# Side-chain recognition between a minibinder and an Rrf2 family regulator

The target was an Rrf2 family transcriptional regulator from Bacteroidota.

Target sequence: MFSKTCQYGIRAVIYVCSKSRNSERVGVKEICQAIDAPEFFTGKILQMLAKNKIISSAKGPNGGFYIDEDQKGIALIDIVKAIDGDNLFIGCGLGLNKCSEINPCPMHHEFKVIRDNLKTILSNKSISVLAEEVENGSVTLNRLIG

Starting minibinder sequence: GNGEKKVKEFREEVEEMKKNNLTEEDMERALDRMMELVEEHPEVSRELHRLFEELFEEYKKRQ

Folding the sequences together gives this model.
Amino acid sequence: MFSKTCQYGIRAVIYVCSKSRNSERVGVKEICQAIDAPEFFTGKILQMLAKNKIISSAKGPNGGFYIDEDQKGIALIDIVKAIDGDNLFIGCGLGLNKCSEINPCPMHHEFKVIRDNLKTILSNKSISVLAEEVENGSVTLNRLIG
Amino acid sequence: GNGEKKVKEFREEVEEMKKNNLTEEDMERALDRMMELVEEHPEVSRELHRLFEELFEEYKKRQ
């Protein structure tokens, strides 16, 4: 469903958001360790997320990545669009590149229902709510068990 | 379309890279290239990501 890049990106954003709730800024090394990804890969993901204004960065010795007030309402759908693009929400379930309302594939309308529901679910999941739920232990992203 | 041609080109690049040593710098360049292509051709984003994931899995296996 989500690309591996997108999966790591979502986990990175939620981690950064949880630290920002405690007024902490975090660097690439800490983030890559938290999400269990190579540092180069994490760095590029963070650059892409910052370019799309999903996360913020500050330079200097007390710098790092953080979530600004304007970013607290960012939803999972915004991250997915920034990394994977819109294709998951408008693409053909049969893999036909030109499937559309004008040129429907045999399953176009059925897949549209699924895509619309997915869009709704991902739009209703803000990063700030998810970060709070992870901190509470209500849900998990990457937890060591026992 | 033009996106499909770019997927074919990227696939050939990935297959060629698999024939050689994969350095961290090679992986960084491949990731930059994939992200650039996704931005230019969002309609083939899934295919581009899958190709990079194949390369990334090969890189991890060799580590």
């Amino acid at each position: 469903m989500f690309s591996k890049t997108c999966q790591y990106g979502i986990r990175a954003v939620i981690y950064v958001c949880s630290k920002s709730r405690n007024s902490e800024r975090v660097g690439v090394k800490e983030i890559c360790q938290a999400i269990d990804a190579p540092e180069f890969f994490t760095g590029k993901i963070l650059q892409m997320l910052a370019k799309n204004k999903i996360i913020s960065s500050a330079k200097g010795p007390n710098g790092g990545f953080y979530i600004d007030e304007d970013q607290k309402g960012i939803a999972l759908i915004d991250i997915v669009k920034a990394i994977d693009g819109d294709n998951l929400f408008i693409g053909c379930g049969l893999g036909l590149n030109k499937c559309s309302e004008i040129n429907p594939c045999p399953m176009h309308h059925e897949f549209k229902v699924i895509r619309d529901n997915l869009k709704t679910i991902l739009s209703n999941k803000s990063i700030s709510v998810l970060a709070e739920e992870v901190e509470n232990g209500s849900v998990t992203l990457n937890r060591l068990i026992g | 379309g033009n996106g499909e041609k770019k997927v074919k080109e990227f696939r050939e690049e990935v297959e060629e890279m698999k024939k050689n040593n994969l350095t961290e710098e090679d992986m960084e360049r491949a990731l930059d290239r994939m992200m650039e292509l996704v931005e230019e051709h969002p309609e083939v984003s899934r295919e581009l990501h899958r190709l990079f994931e194949e390369l990334f899995e090969e890189y991890k296996k060799r580590q």

All structures and binding changes described here were predicted by a computational model, not observed in experiments.

## 1. E43H and S45E

The variant carrying E43H and S45E was inferior by the score to the starting design, which remained the running best. Binder S45, in helix 3, had hydrogen-bonded to the backbone of target D84, while loop residue E43 only grazed target N87. The variant could not be placed reliably on the target. A glutamate beside D84 might have been repelled, although the two edits were not separated.

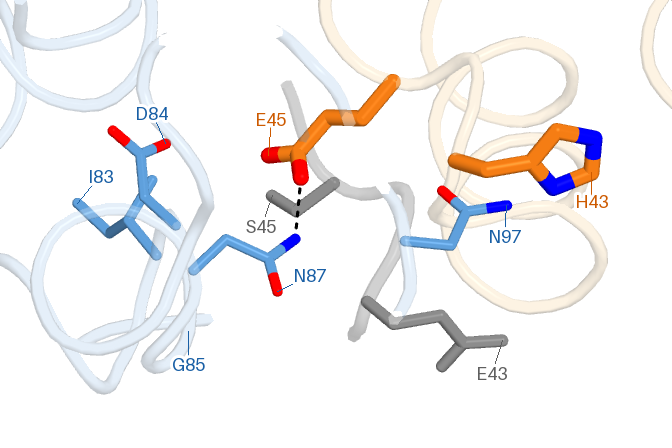
S45E and E43H are shown with old side chains in gray, new ones in orange, and target residues including D84 and N87 in blue. The close-ups each come from a single predicted structure, whose polar contacts are dashed; the text counts only contacts that most of the models share.

## 2. E4A and E28F

Together, E4A and E28F were predicted to be very harmful and were discarded. Binder E4, in helix 1, had no lasting target contact, whereas E28, in helix 2, lay against target F40 and K44. No dependable complex emerged. E28F was the likelier cause, since it put a bulky, neutral ring where an acid had complemented the lysine.

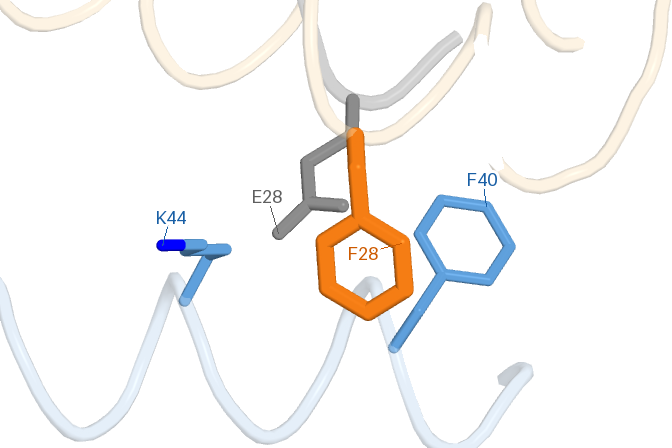
E28F is shown with target F40 and K44.

## 3. L31E and Y59I

L31E with Y59I was far inferior by the score, and neither was kept. Binder L31, in helix 2, had rested on target F41 and K44, and Y59, in helix 3, had brushed target F40. The new binding geometry was uncertain, but burying a carboxylate against a phenylalanine is generally costly. Losing the ring at position 59 may have added to the penalty.

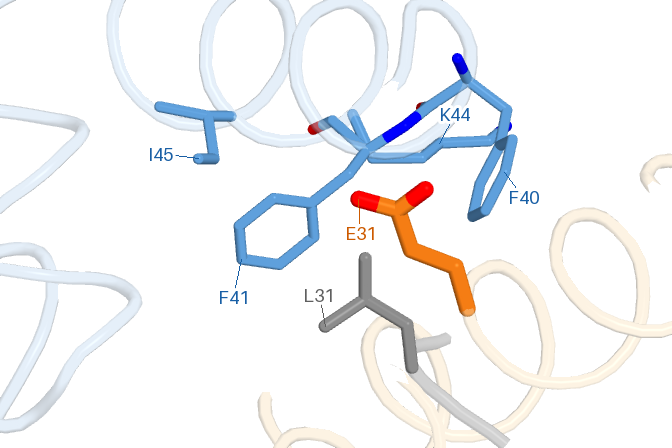
L31E is shown with target F40, F41, K44 and I45.

## 4. L31P, D32N and E43G

The combination of L31P, D32N and E43G was predicted to be severely harmful and was dropped. It removed the binder leucine that met target F41 and K44, the charge behind binder D32's salt bridge to K44, and a faint loop contact with target N87. Proline also lacks the amide hydrogen needed within a helix, so helix 2 may have been distorted, though no trustworthy pose was available to show this.

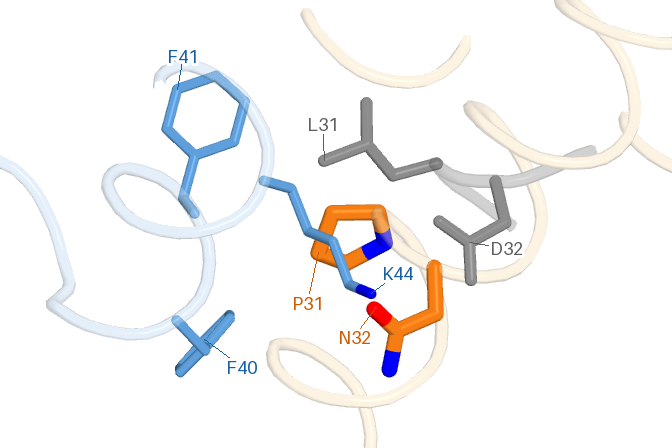
L31P and D32N appear with target F40, F41 and K44.

## 5. H49N and F52N

By the score, H49N plus F52N was far inferior, leaving the running best unchanged. In binder helix 3, H49 had hydrogen-bonded to target S3, D84 and the backbone of I83, while F52 leaned on target F41. The variant's placement was unresolved. Asparagine can form hydrogen bonds, but it was probably a poor substitute for a broad nonpolar ring.

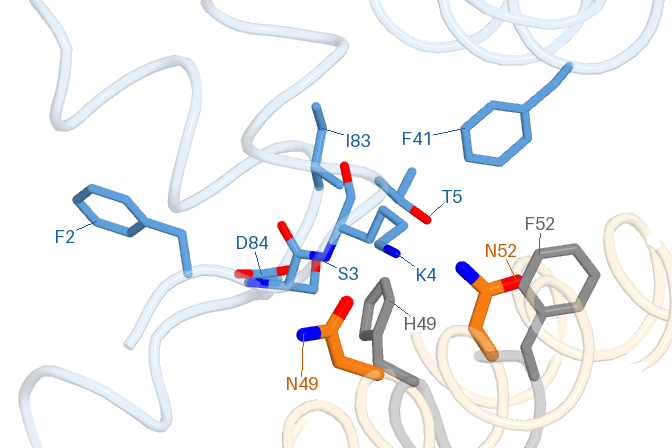
H49N and F52N are overlaid on the earlier design's pose, with target residues including S3, F41, I83 and D84.

## 6. Y59L

On its own, Y59L was predicted to be harmful and was not retained. Binder Y59 had made only marginal contact with target F40, yet with leucine the model found no convincing arrangement of the complex. So light a contact hardly explained the result. The aromatic ring may have offered useful reach or supported the binder's own fold.

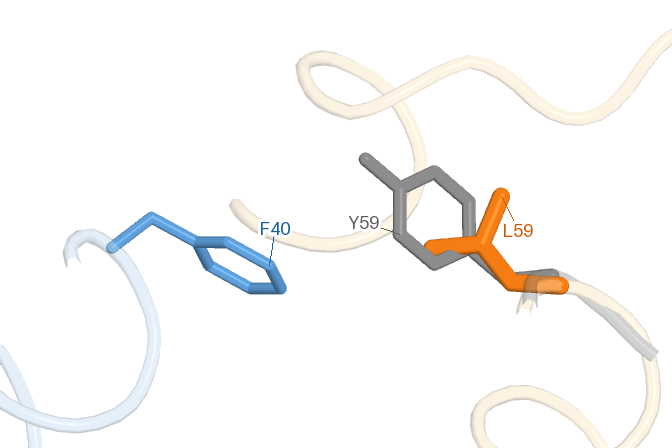
Y59L is shown with target F40.

## 7. E4T

E4T was predicted to be harmless, but brought no gain and was not adopted. Neither glutamate nor threonine at this position in binder helix 1 engaged the target consistently. This tolerance supported the suspicion that E28F had caused the loss in variant 2, although alanine at position 4 was never tested alone.

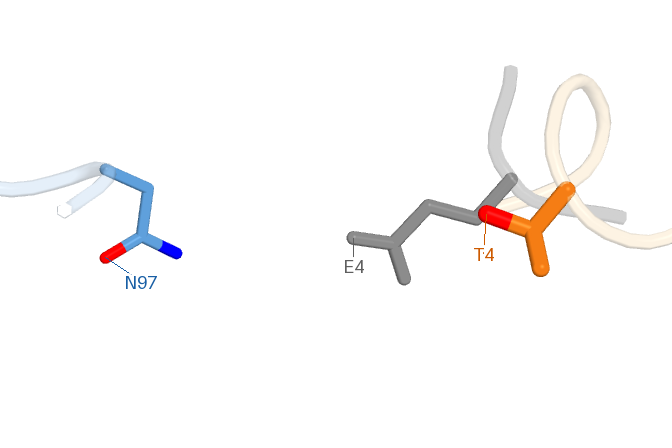
E4T is shown with target N97.

## 8. M27L, L31I and F56R

M27L, L31I and F56R gave a variant that was far inferior by the score and was set aside. Binder M27 had contacted target F40, L31 had met target F41 and K44, and F56, in helix 3, had covered target P38 and F41. Arginine brought charge to this nonpolar patch, and the helix 2 edits changed side-chain shape. Any of them could have spoiled the fit, which could not be modelled with confidence.

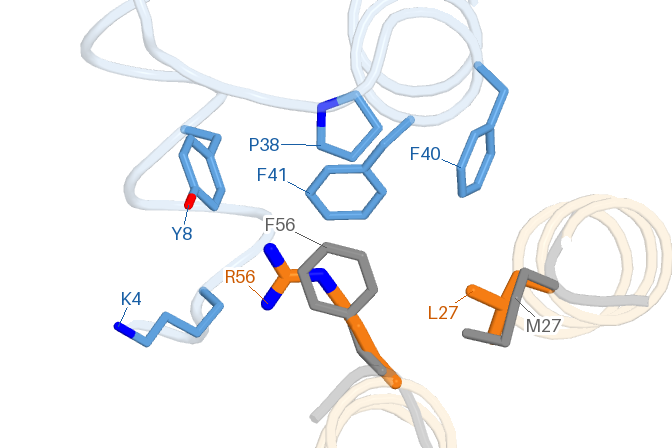
F56R and M27L appear with target residues including P38, F40 and F41.

## 9. E39D and Y59F

E39D with Y59F was about level with the running best by the score, so neither was carried forward. Shortening binder E39, in helix 2, reduced its salt bridge with target K51 to a glancing contact. Binder F59, meanwhile, sat more fully against target F40 than tyrosine had. A loss and a gain may have cancelled, or both may have mattered little.

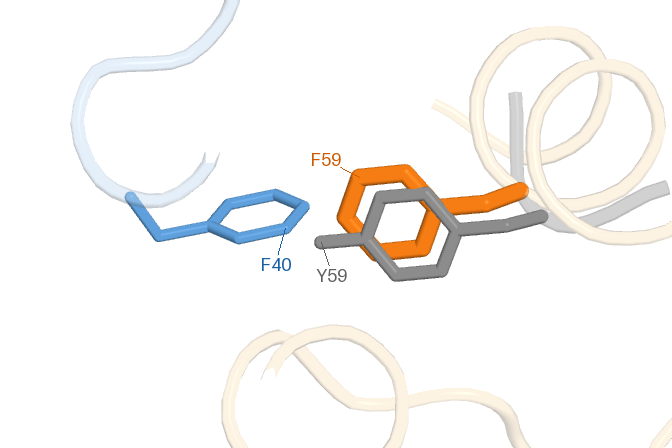
Y59F is shown with target F40.

## 10. L31D, M35Y and F52L

L31D, M35Y and F52L were jointly predicted to be very harmful and were rejected. Binder L31 and F52 had both contacted target F41, and M35, in helix 2, had lain across target K44 and M48. The variant had no well-defined pose. Plausibly, F41 was poorly served by a charged aspartate and a smaller leucine; the tyrosine's part could not be distinguished.

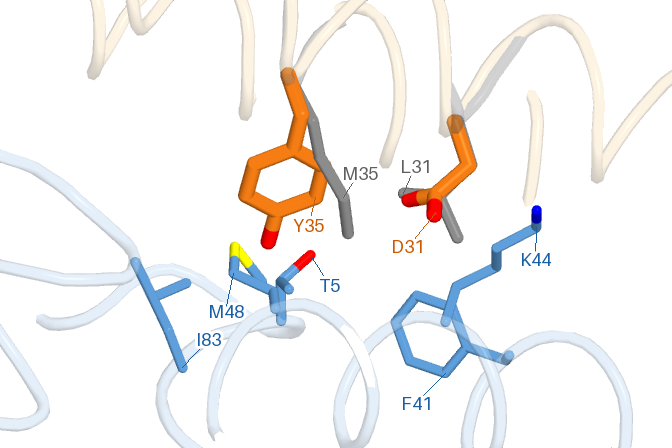
L31D and M35Y are superimposed on the earlier design's pose, with target residues including F41, K44 and M48.

## 11. L31V and F52L

Pairing L31V with F52L proved inferior by the score, and the running best stood. Both binder positions stayed hydrophobic, but each offered less surface to target F41, and valine is less suited to a helix than leucine. Although the resulting contacts were uncertain, the outcome suggested that this patch needed size and shape as well as nonpolar character.

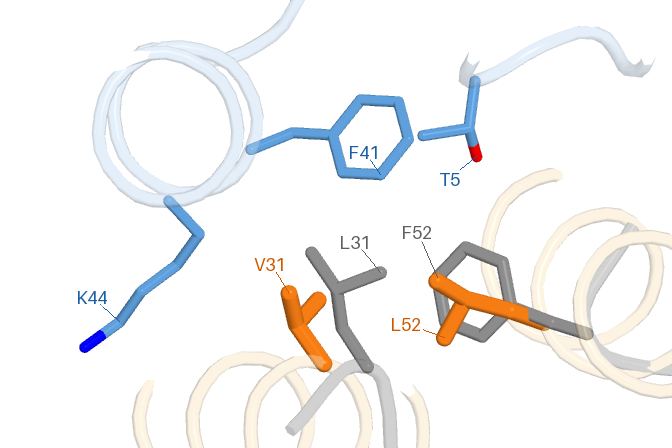
L31V and F52L are shown with target T5, F41 and K44.

## 12. D32Y and P42S

D32Y and P42S were predicted to be harmful as a pair and were not kept. Tyrosine could not reproduce the salt bridge from binder D32 to target K44. Binder P42 had scarcely reached target N87, but its replacement may have loosened the loop. With two edits and no reliable complex, either explanation remained open.

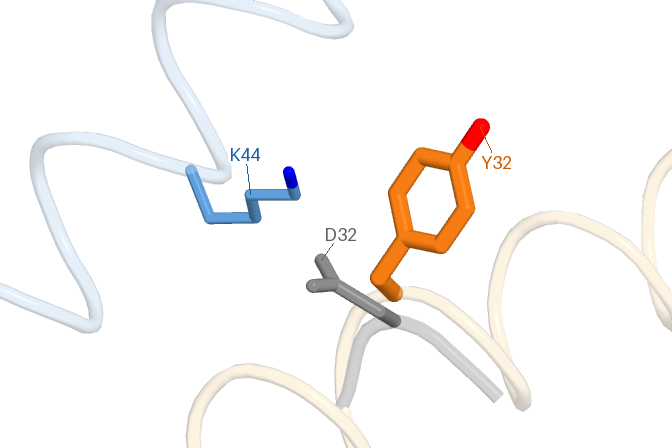
D32Y is shown with target K44.

## 13. E47P

E47P left the score essentially unchanged and was not taken forward. Binder position 47, in helix 3, had no persistent target contact before or after. Proline often disrupts helices, and its predicted harmlessness here may have reflected a location near the start of the helix, where it is more easily accommodated.

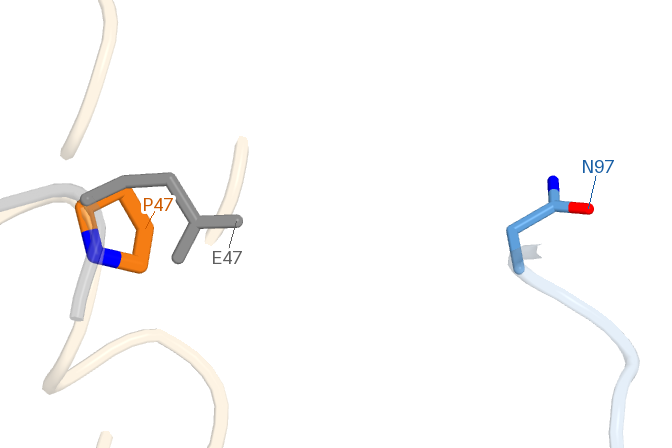
E47P is shown with target N97.

## 14. E57D and Y59W

The variant with E57D and Y59W was superior by the score and became the running best. In binder helix 3, the shorter D57 preserved the salt bridge to target K4. W59 settled against target P38 and F40, where tyrosine had only skimmed F40. A benefit from the larger ring would fit the earlier tolerance of phenylalanine and the loss with leucine, but E57D may also have contributed.

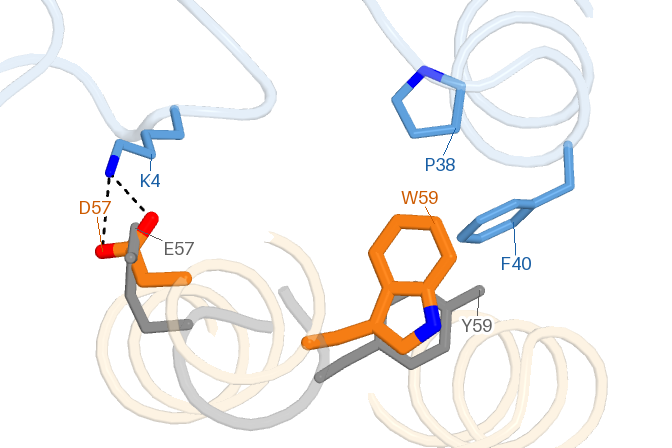
Y59W and E57D appear with target K4, P38 and F40.

## 15. K60T

K60T was predicted to be harmless and did not displace the running best. Binder K60, in helix 3, had lightly touched target Y8 and D36, and threonine made no sustained contact. The lysine's proximity to an acidic residue apparently contributed little, as is common for exposed charges at the rim of an interface.

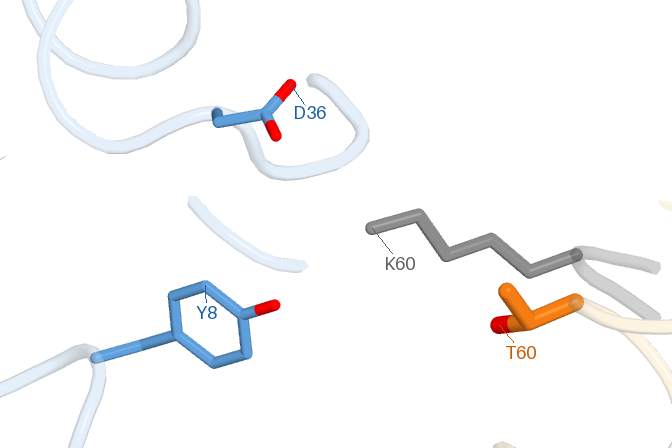
K60T is shown with target Y8 and D36.

## 16. F52Y

The single edit F52Y was predicted to be helpful and joined the running best. Binder Y52 kept the contact with target F41. Elsewhere, binder D32 gained packing against target K44, while binder L31 lost packing against target F40. Tyrosine preserved the ring that asparagine and leucine had lacked, but no hydrogen bond from its hydroxyl to the target appeared. A small shift in fit was one possible source of the gain.

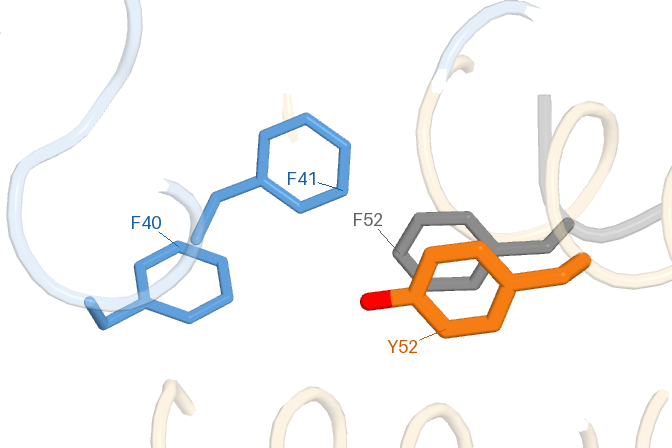
F52Y is shown with target F40 and F41.

## 17. E53D

E53D was superior by the score and was carried forward. Like the glutamate before it, binder D53 in helix 3 lay against target K4 and hydrogen-bonded to its backbone. Binder H49 lost its packing against target I83. These contacts did not explain the improvement, though a shorter side chain may sacrifice less flexibility in making the same bond.

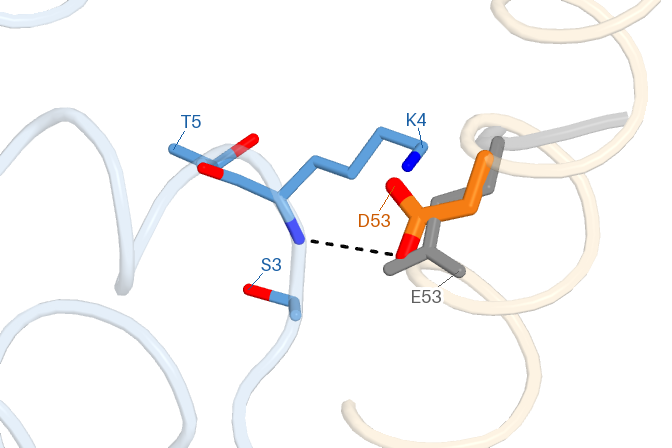
E53D is shown with target S3, K4 and T5.

## 18. H49N

Tested alone, H49N was predicted to be harmful, so histidine stayed. In the running best, binder H49 rested on target S3 and T5 and hydrogen-bonded to the backbone of target I83. Asparagine kept the S3 and I83 interactions but exchanged packing on T5 for a hydrogen bond.

Nearby, binder S45 traded its hydrogen bond to the target D84 backbone for packing, binder R46 gained a backbone-to-backbone bond with D84, and binder D53 met target S3. The added contacts did not yield a better prediction, perhaps because the histidine ring filled the site more completely.

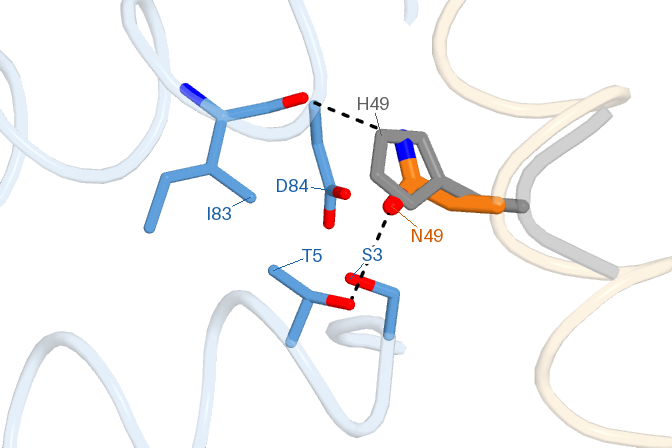
H49N is shown with target S3, T5, I83 and D84.

## 19. M35F, S45M and K60M

M35F, S45M and K60M together were superior by the score, and all entered the running best. Binder F35 retained methionine's contacts with target K44 and M48 and also reached target T5. Binder M45 lay against target D84 in place of serine's hydrogen bond to that residue's backbone. Binder position 60 stayed peripheral, its slight contact moving from target Y8 to P38.

Binder D53 also gained packing with target S3, as did binder F56 with target Y8. Broader surface contact plausibly accounted for the benefit, but no single edit could be credited.

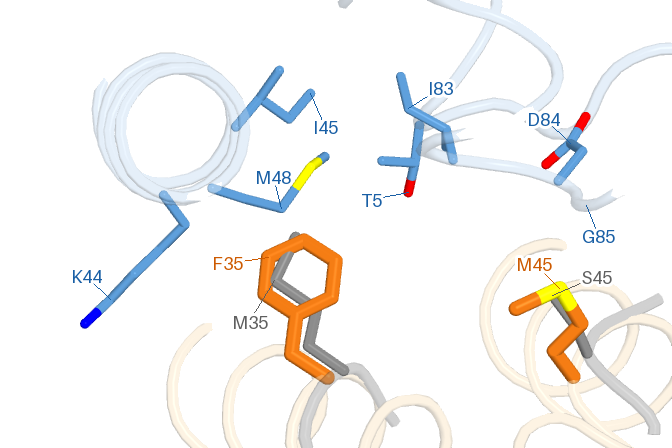
M35F and S45M appear with target residues including T5, K44, M48 and D84.

## The resulting design

Variant 19 was the best overall and was far superior to the starting design by the score. It carried M35F, S45M, F52Y, E53D, E57D, Y59W and K60M, and its interface was predicted with confidence.

Final minibinder sequence: GNGEKKVKEFREEVEEMKKNNLTEEDMERALDRMFELVEEHPEVMRELHRLYDELFDEWMKRQ

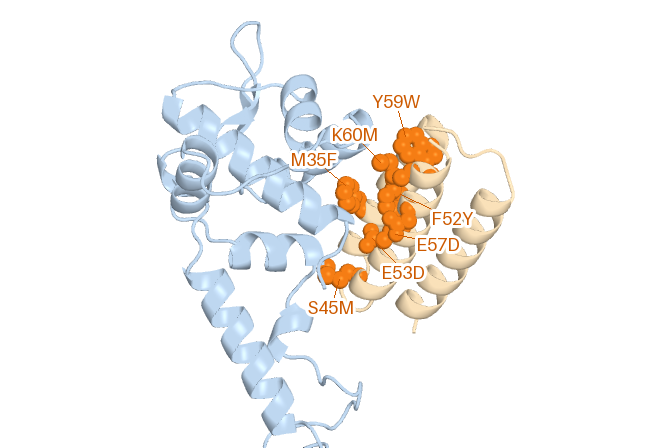
The whole final complex is shown with the target in pale blue, the binder in pale orange, and side chains that differ from the start as orange spheres.

## What the predictions favored

The predictions favored nonpolar coverage of target P38, F40 and F41 by binder helices 2 and 3. This came from M27, L31 and aromatic rings at positions 52, 56 and 59. Tyrosine was preferred to phenylalanine at 52 in a direct comparison. Tryptophan at 59 arrived with another edit, as did binder F35 against target M48 and binder M45 against target D84, so their individual value was less certain.

Around this patch, the favored design matched target lysines with binder acids: E28 and D32 for K44, E39 for K51, and D57 for K4. Near the target's N-terminus, binder position 49 did better with histidine than asparagine, and position 53 with aspartate than glutamate. Binder positions 4, 47 and 60 tolerated the single edits tried there.

The clearest changes to avoid were H49N and Y59L, each predicted to be harmful alone. On the weaker evidence of combined edits, the predictions also disfavored charge at binder positions 31 or 56, proline at 31, a smaller nonaromatic residue at 52, an acid at 45, and removal of the acids facing target K44.